# Designing a minibinder for ribosomal RNA large subunit methyltransferase H

A tryptophan on a target helix offers its broad aromatic ring to the starting design, a helical minibinder of 76 residues. The target is ribosomal RNA large subunit methyltransferase H from Cyanobacteriota. All structures and changes in binding here come from computation, not measurement.

Target sequence: MQGVKARIIAVGKIKKKWIAAGVNEYLKRLPRMEIQEIKDTGKEKEAEKILAMLKQYDNLIVLSEDGEMFDSIELSQLLNQEMAQDVVFAIGGQDGVSETLKQSARRVLSLSRLTFPHELARLILVEQIYRAQTIINHQSYHR

Starting binder: GLQARIERMKATLEAQFREVMKAESNPNVSREQLGQLTMEFLSGLVDLILIGPPAFKALRELLAFFERLEEENDRQ

Structure prediction before any mutation:
């Protein structure tokens, strides 16, 4: 089975219909991706839940506005590496992510310097993972 | 310059969102056609988002436009 493999653990529900539709459209084309949604219970309880969901060799990548900036090419390189098959992305809720979660992460990344509503951050991540897949597979979509 | 490009991207995205909404309610548009339109729109939206702070005002205005258009469609 070819394609990018990763898990996304995301806090909260997507309420805007066009965002939900967009996420679903990209997921149809990412058959090895999983999204796990958890309840919005405050960033400390969310961190506990996310860490409990990790397997021993999972590479946790936390998305936060203060993380390292990555572009689509860099993301494709990350996901194309053999070790990236155990990648778990975490996206916080309205209040962001706790310092505890960031300190537990292998990487803390930022896809944009803008602060986004959490549902928009989820859409951006899924689109960027799809874009990375097209770069890896030399498919037309990126540019 | 950059602001002119941002405004052109904003205008294109407004038109694309209208086209996606129109296609969603058109039984003659296949699921594959709708998917392609949706992805074209969203790739452009993400491109605008990734410009960063110079695009923030345009992005906020776009998000408000999307919400108004969805409300209008729900009343139809």
């Amino acid at each position: 089975m070819q394609g990018v493999k990763a898990r996304i653990i995301a806090v909260g529900k997507i309420k805007k219909k066009w965002i939900a539709a967009g996420v679903n459209e990209y997921l149809k084309r990412l058959p090895r991706m999983e999204i796990q949604e958890i309840k919005d219970t405050g960033k400390e309880k969310e961190a506990e839940k996310i860490l409990a969901m990790l397997k021993q060799y999972d590479n946790l990548i936390v998305l936060s506005e203060d993380g390292e900036m990555f572009d689509s090419i860099e993301l494709s390189q990350l996901l194309n590496q053999e070790m990236a098959q155990d990648v778990v992305f975490a996206i916080g809720g309205q209040d962001g992510v706790s310092e505890t979660l960031k300190q537990s992460a292998r990487r803390v990344l930022s896809l944009s310097r803008l602060t986004f509503p959490h549902e928009l951050a989820r859409l951006i991540l899924v689109e960027q993972i799809y874009r990375a897949q097209t770069i890896i597979n030399h498919q037309s979509y990126h540019r | 310059g950059l602001q002119a490009r941002i405004e052109r991207m904003k205008a294109t995205l407004e038109a694309q969102f209208r086209e996606v909404m129109k296609a969603e309610s058109n039984p003659n548009v296949s699921r594959e056609q709708l998917g392609q339109l949706t992805m074209e729109f969203l790739s452009g939206l993400v491109d605008l988002i990734l410009i960063g702070p110079p695009a923030f005002k345009a992005l906020r205005e776009l998000l408000a436009f999307f919400e108004r258009l969805e409300e209008e469609n729900d009343r139809q």

At the start, binder F17 in helix 1, F41, L42 and L45 in helix 2, and L63, F66 and E70 in helix 3 surround target W18. Helix 2 also reaches target Y26, L123, I124 and R131. Each variant is made from, and compared with, the reference, the best design so far.

## Around the tryptophan

Would the binder bind better or worse after L45D+P53A+E70G? Far worse, the prediction says. Binder L45 and E70 both lose contact with target W18, including E70's hydrogen bond to its backbone. Position 53 makes no steady contact either way. The pose shifts, bringing binder V20 and M21 against the ring. Aspartate is probably a poor substitute for a nonpolar neighbour of tryptophan, and glycine may loosen helix 3.

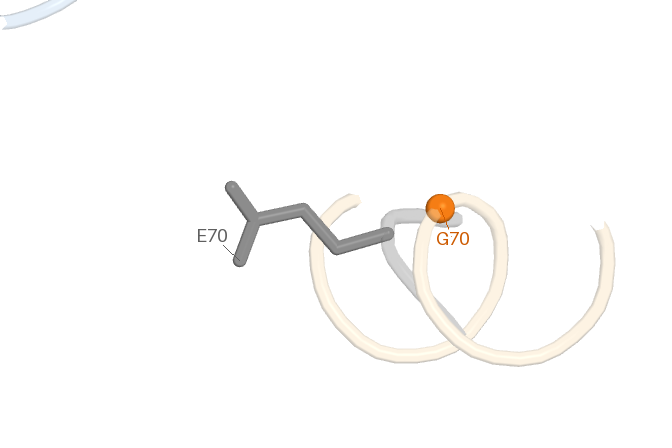
E70G, with the old binder overlaid on the new pose, the old side chain gray, the new residue orange and no target residue (blue in close-ups) near enough to draw. Here and below, any dashes link polar atoms that lie close in one sampled model; only those that persist from model to model count as bonds in the text.

True or false: I49R+L50F+F66N would outperform the reference. False, it is predicted to underperform. Binder I49 rests against nonpolar target F116, L120 and I124, whereas R49, in a shifted pose, hydrogen-bonds to target Q128 and the L111 backbone. Binder F50 meets target D71, and N66 only grazes target W18. The new polar contacts may not repay the lost hydrophobic ones.

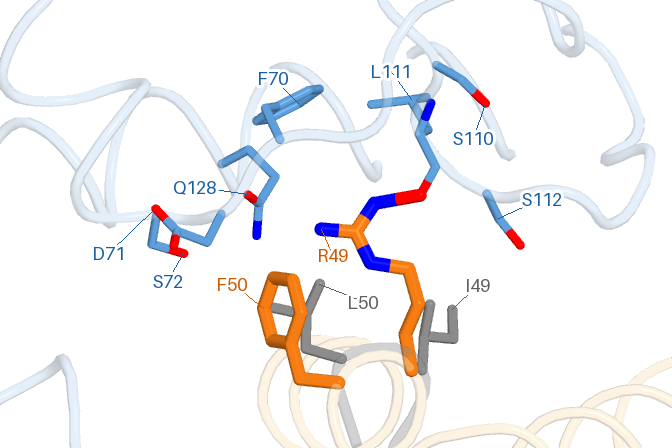
I49R+L50F, overlaid with the old binder, near target D71, L111, S112 and Q128.

Is binding gained or reduced with F17L+M39W+S43E? Neither; predicted binding is about unchanged. Although the pose shifts, binder L17 still touches target W18, and W39 keeps methionine's neighbours, target E25, Y26, R29 and Y130, while adding Y141. Hydrogen bonds to target Y26 and R131 disappear, so gains and losses may cancel.

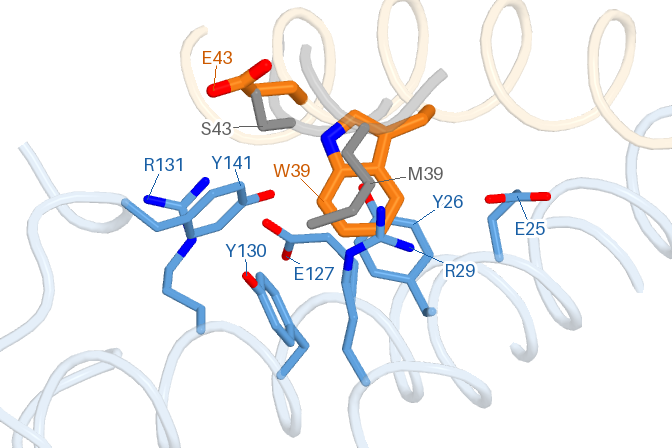
M39W+S43E among target Y26, R29, Y130, R131 and Y141.

Would the binder bind better or worse after F41L+L45R? Much worse, as modelled. Both original side chains lie against target W18, but in the shifted pose binder L41 scarcely reaches it and R45 has no steady partner. A charge at 45 again accompanies a large loss, which suggests a need for a nonpolar residue, though neither variant isolates it.

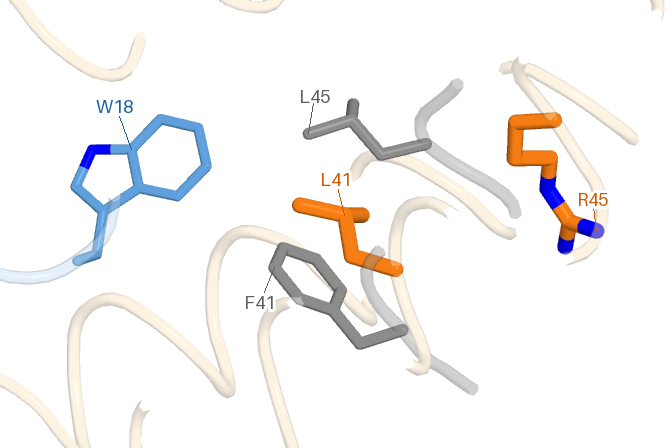
F41L+L45R beside target W18.

True or false: F41G+L42K+L63A would bind better than the reference. False, it is expected to fall far short. All three original binder residues touch target W18, and L42 also meets target G22, Y26 and L123. The variant cannot be placed reliably, so its contacts are unknown. Removing two large side chains and charging a third plausibly dismantles the hydrophobic face.

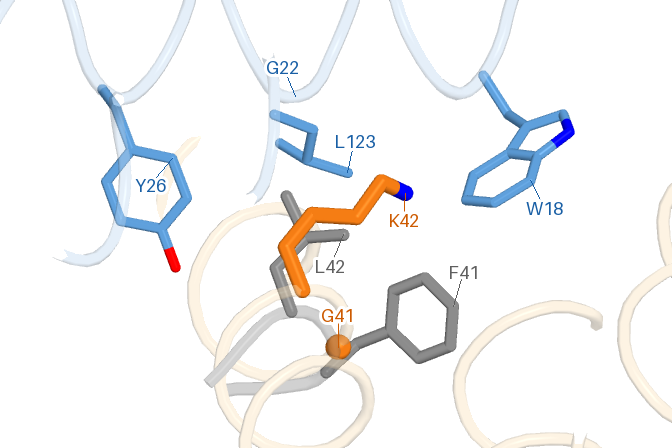
L42K+F41G with target W18, G22, Y26 and L123.

Is binding gained or reduced with F17V+L69A? Gained, by prediction, and this variant becomes the reference. Binder V17 gives up phenylalanine's contact with target W18, and position 69 in helix 3 has no steady contact before or after. The pose shifts: binder L42 leaves the ring, V20 and M21 meet it, and E24 hydrogen-bonds to the backbone of target K17. Losing variants show the same shift, so these contacts alone do not explain the gain.

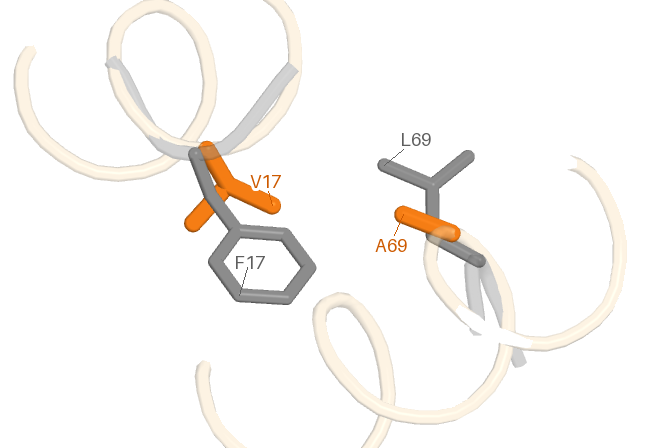
F17V+L69A, overlaid with the old binder, with no target residue near enough to draw.

## Helix 2 and the surface around target Y26

Would the binder fare better or worse after V17F+L42M+F56Y? Better, in the prediction, and all three mutations join L69A in the new reference. Restored binder F17 touches target W18 again. M42 keeps leucine's contacts with target Y26, L123 and I124 and trades E127 for L120, while Y56, like phenylalanine, lies against target R113 and L114. Flexible methionine may suit this nonpolar patch, but the restored ring could matter as much.

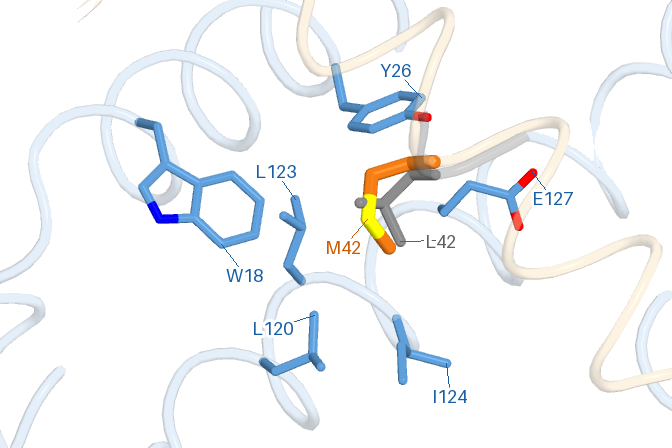
L42M among target W18, Y26, L120, L123, I124 and E127.

True or false: F17R+M39H+M42E would outperform the reference. False, it is predicted to do far worse. In the reference, binder F17 meets target W18, M39 lies along target E25, Y26 and R29, and M42 covers the nonpolar patch. No reliable pose emerges for the variant. Burying a charge at 42 is probably costly, as with lysine earlier, although the other mutations may contribute.

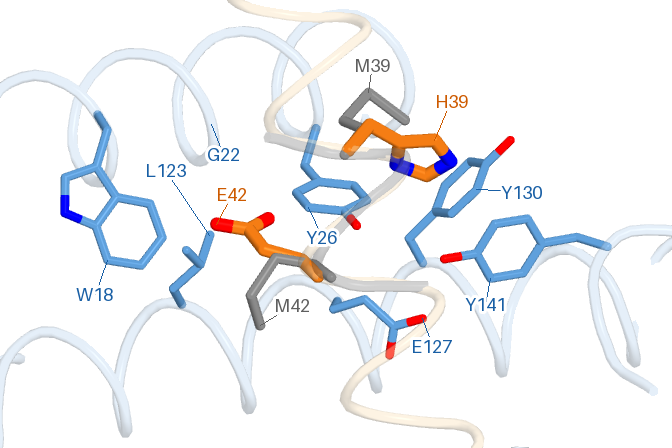
M42E+M39H, laid onto the earlier pose, with target W18, Y26, L123, E127 and Y130.

Is binding gained or reduced with M39V+Y56E? Neither; it is computed to stay similar. Binder V39 retains target E25 and Y26 but loses R29, and E56 only brushes target R113 and L114. Binder L34 gains contact with target K17. Neither methionine's reach nor the aromatic ring at 56 seems essential.

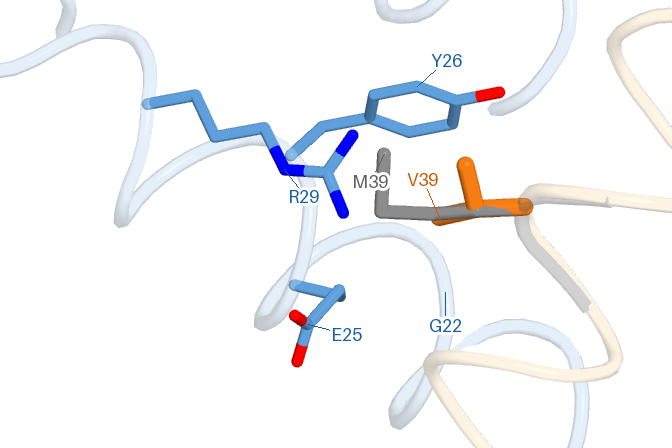
M39V beside target G22, E25, Y26 and R29.

Would binding be better or worse after F41Y+V46I+R60F? Worse, according to the prediction. Binder Y41 nearly loses target W18, I46 trades target Q128 and R131 for I124, and F60 drops arginine's contact with target L114. The pose shifts, taking binder V20 and M21 off the tryptophan. Extra bulk on helix 2 may disturb the fit.

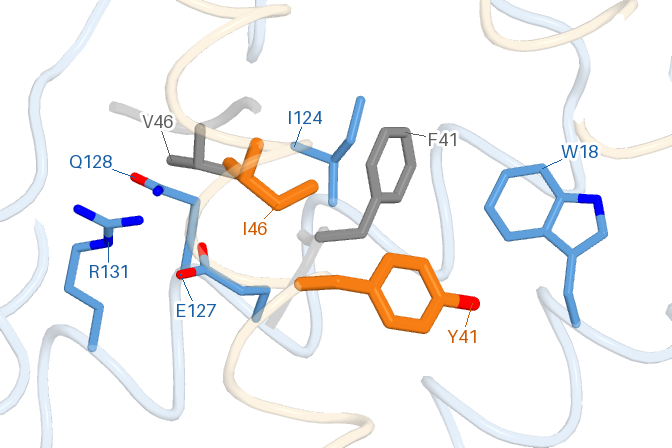
V46I+F41Y with target W18, I124, E127, Q128 and R131.

## The rim at target K17 and A21, and the neighbouring patch

True or false: E24Q+R31K would beat the reference. False, its predicted binding is weaker. Binder E24 in helix 1 hydrogen-bonds to the backbone of target K17 and W18, whereas Q24 merely grazes target A21. Binder K31 in helix 2 loses arginine's faint contact with that alanine. A carboxylate probably suits the backbone NH groups near the start of a target helix better than a neutral amide does.

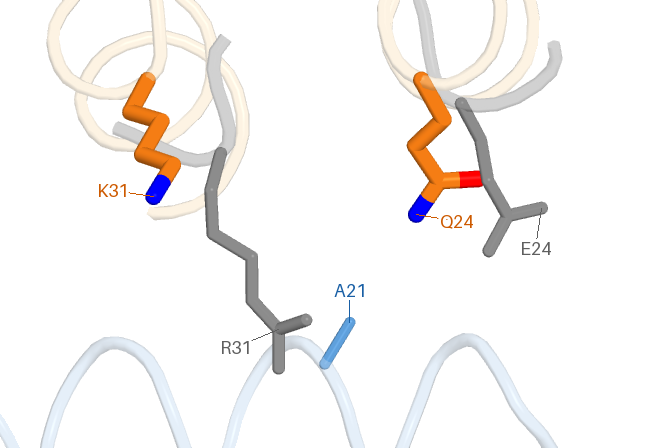
E24Q+R31K, overlaid with the old binder, near target A21.

Is binding gained or reduced with E24D+M42I? Neither; the prediction is about level. Binder D24 keeps the negative charge and still hydrogen-bonds with target K17 and W18. I42 touches target L123 and E127, giving up Y26, L120 and I124, while binder L34 reaches target K17. Preserving each side chain's chemical character appears sufficient here.

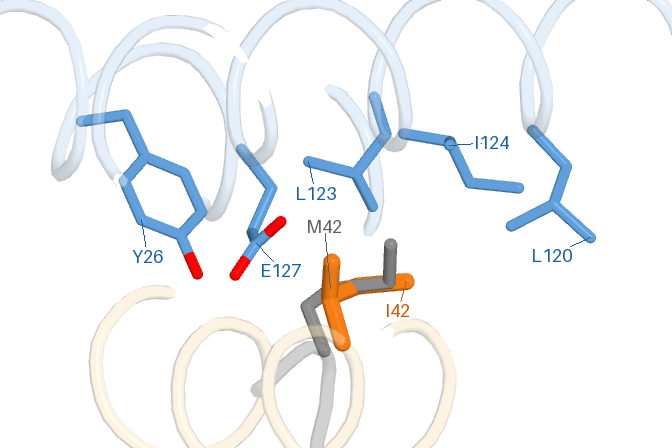
M42I among target Y26, L120, L123, I124 and E127.

Would the binder bind better or worse after F17L+R31K+G35Q? Far worse, as computed. Binder L17 still meets target W18, K31 has no steady partner, and Q35 presses against target A21 and E25, which glycine hardly touches. Elsewhere, binder M21 loses the tryptophan, and hydrogen bonds from M39 to target Y26 and from E70 to target W18 vanish. A side chain at 35 may wedge the helices apart, though it is not tested alone.

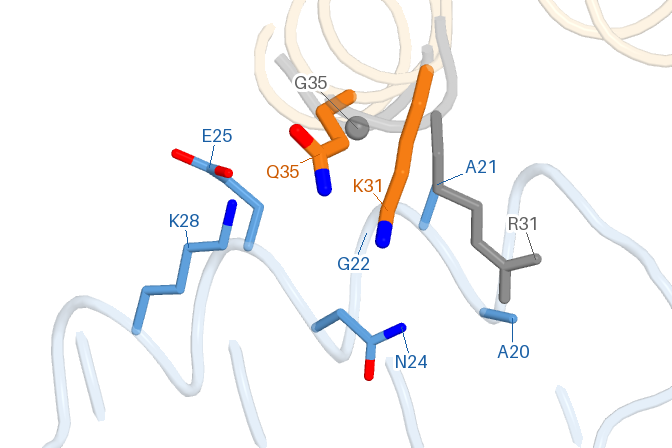
G35Q+R31K facing target A21, G22, E25 and K28.

True or false: R31E+M42A+V46T would outperform the reference. False, the two are predicted to tie. Binder E31 settles against target A21. A42 keeps target Y26 and L123 but loses L120 and I124, while T46 retains valine's neighbours and adds a hydrogen bond to target E127. Binder T38 also reaches target L123. These additions may offset the smaller side chain at 42.

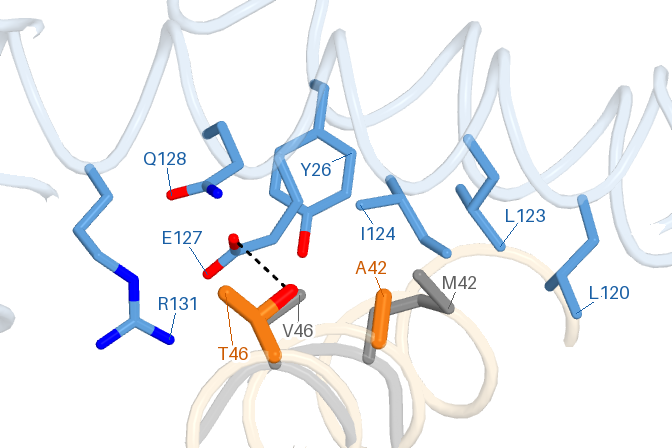
M42A+V46T with target Y26, L123, I124, E127 and R131.

## The flanks of the site, from target R131 to W18

Is binding gained or reduced with R31Q+L50I? Neither; it is expected to hold steady. Binder Q31 makes fuller contact with target A21 than arginine does, and I50 leans on target R131 just as leucine does. Both positions seem to have room for modest changes.

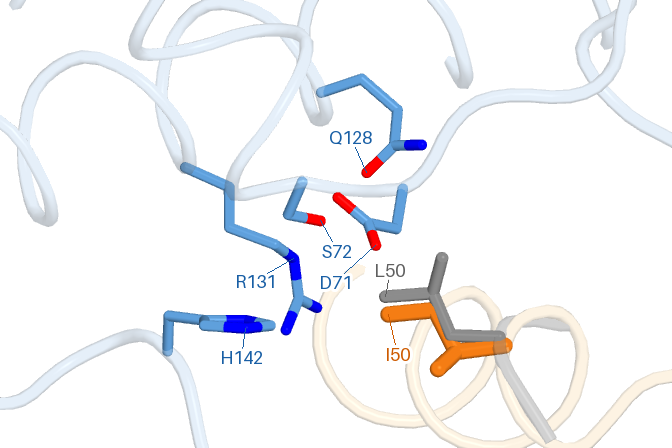
L50I near target D71, S72, Q128, R131 and H142.

Would the binder hold the target better or worse after M39L+D47Q? Worse, as modelled. Binder L39 keeps target E25, Y26 and R29 as neighbours but loses the backbone hydrogen bond to Y26. Neutral Q47 cannot form D47's salt bridge with target R131, and the pose shifts, drawing binder V20 and M21 off target W18. The lost charge pair is a plausible cause, especially since position 39 accepts other nonpolar residues.

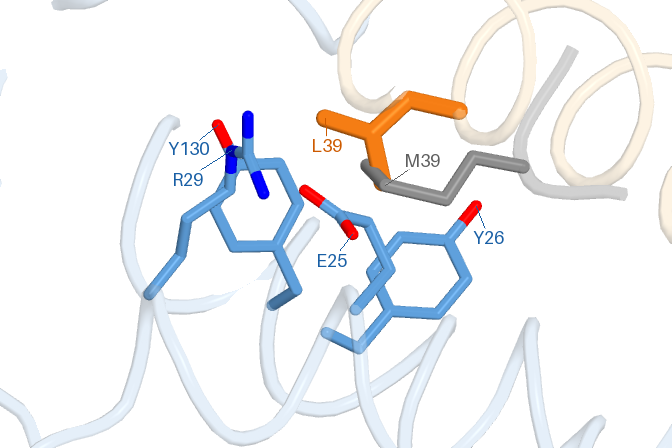
M39L beside target E25, Y26, R29 and Y130.

True or false: R31K+M39V would bind better than the reference. False, the prediction is a tie. Binder K31 skims target A21 as arginine does, and V39 loses target R29 but keeps E25 and Y26, including the backbone hydrogen bond. This tolerance suggests that the earlier losses involving R31K owe more to the accompanying mutations.

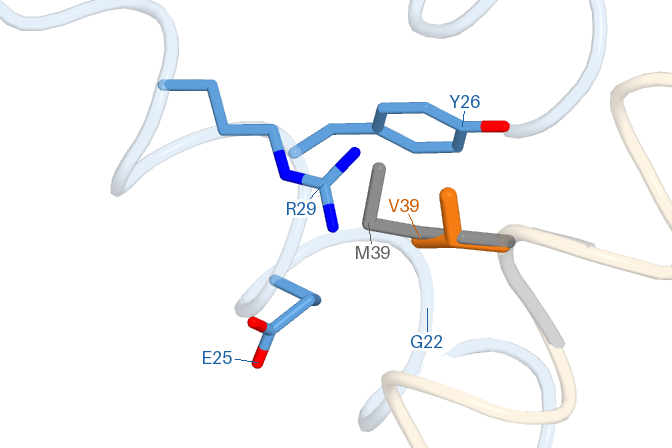
M39V with target G22, E25, Y26 and R29.

Is binding gained or reduced with V20T+E24D? Reduced, by prediction. Binder V20 touches target W18 and E24 bonds to the nearby backbone, but neither replacement holds a steady contact. Since D24 is tolerated alongside M42I, suspicion falls on placing polar threonine beside the ring, perhaps compounded by aspartate's shorter reach.

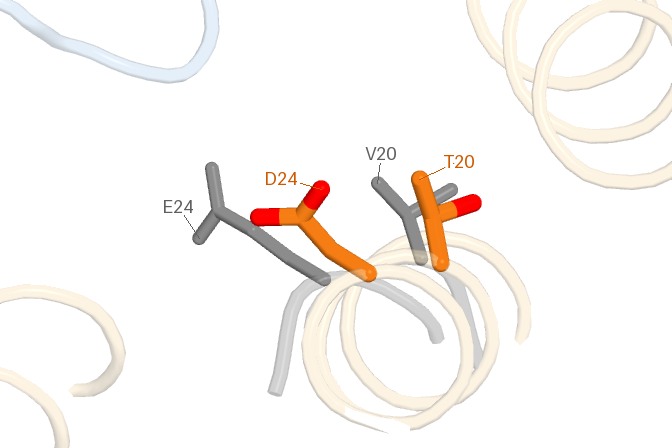
E24D+V20T, overlaid with the old binder, with no target residue near enough to draw.

Would the binder bind better or worse after R31Q+V46T+L50M? Neither, predicted binding is similar. Binder Q31 only brushes target K17 and A21, and M50 gives up leucine's contact with target R131. T46 hydrogen-bonds to target E127 and R131, which valine's side chain cannot do. Threonine seems to suit this charged spot while keeping valine's shape.

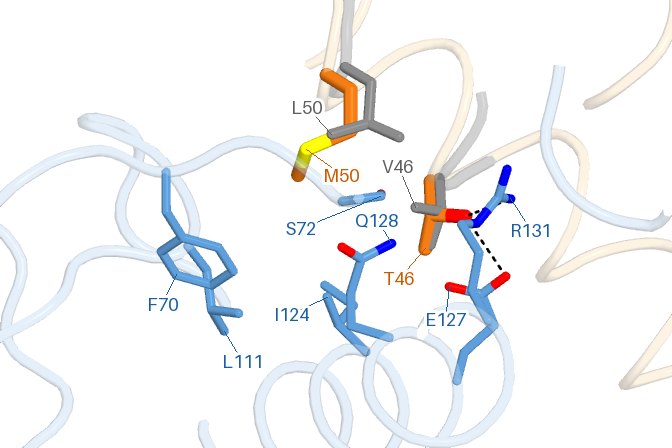
V46T+L50M with target S72, L111, E127, Q128 and R131.

## The whole interface

The best design is the reference established by V17F+L42M+F56Y. Because position 17 returns to phenylalanine, it differs from the start by L42M+F56Y+L69A. It is predicted to bind far better than the start, with a confidently modelled interface.

Final binder: GLQARIERMKATLEAQFREVMKAESNPNVSREQLGQLTMEFMSGLVDLILIGPPAYKALRELLAFFERAEEENDRQ

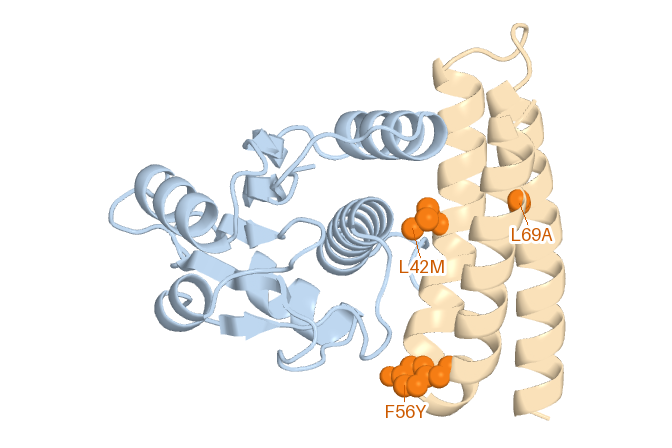
The final complex, with the target pale blue, the binder pale orange and side chains that differ from the start as orange spheres.

The predictions favor a largely nonpolar cradle for target W18, formed by binder F17, V20, M21, L34, T38 and F41. Beside it, binder position 42 suits an uncharged, nonpolar side chain facing target Y26 and L123. The best design uses methionine, with isoleucine and alanine tolerated in the combinations tried.

At the edges, they favor acidic binder residues: glutamate at 24 for the backbone of target K17 and W18, aspartate at 47 for target R131, and glutamate at 70 for target K16 and W18. Binder position 46 accepts valine or threonine, while 31, 39, 50 and 56 allow some variety.

The predictions argue against charges at binder positions 42, 45 and 49, replacing F41, adding bulk at G35, making V20 polar, and neutralizing E24 or D47. Each caution is an inference, because every variant changes several residues together.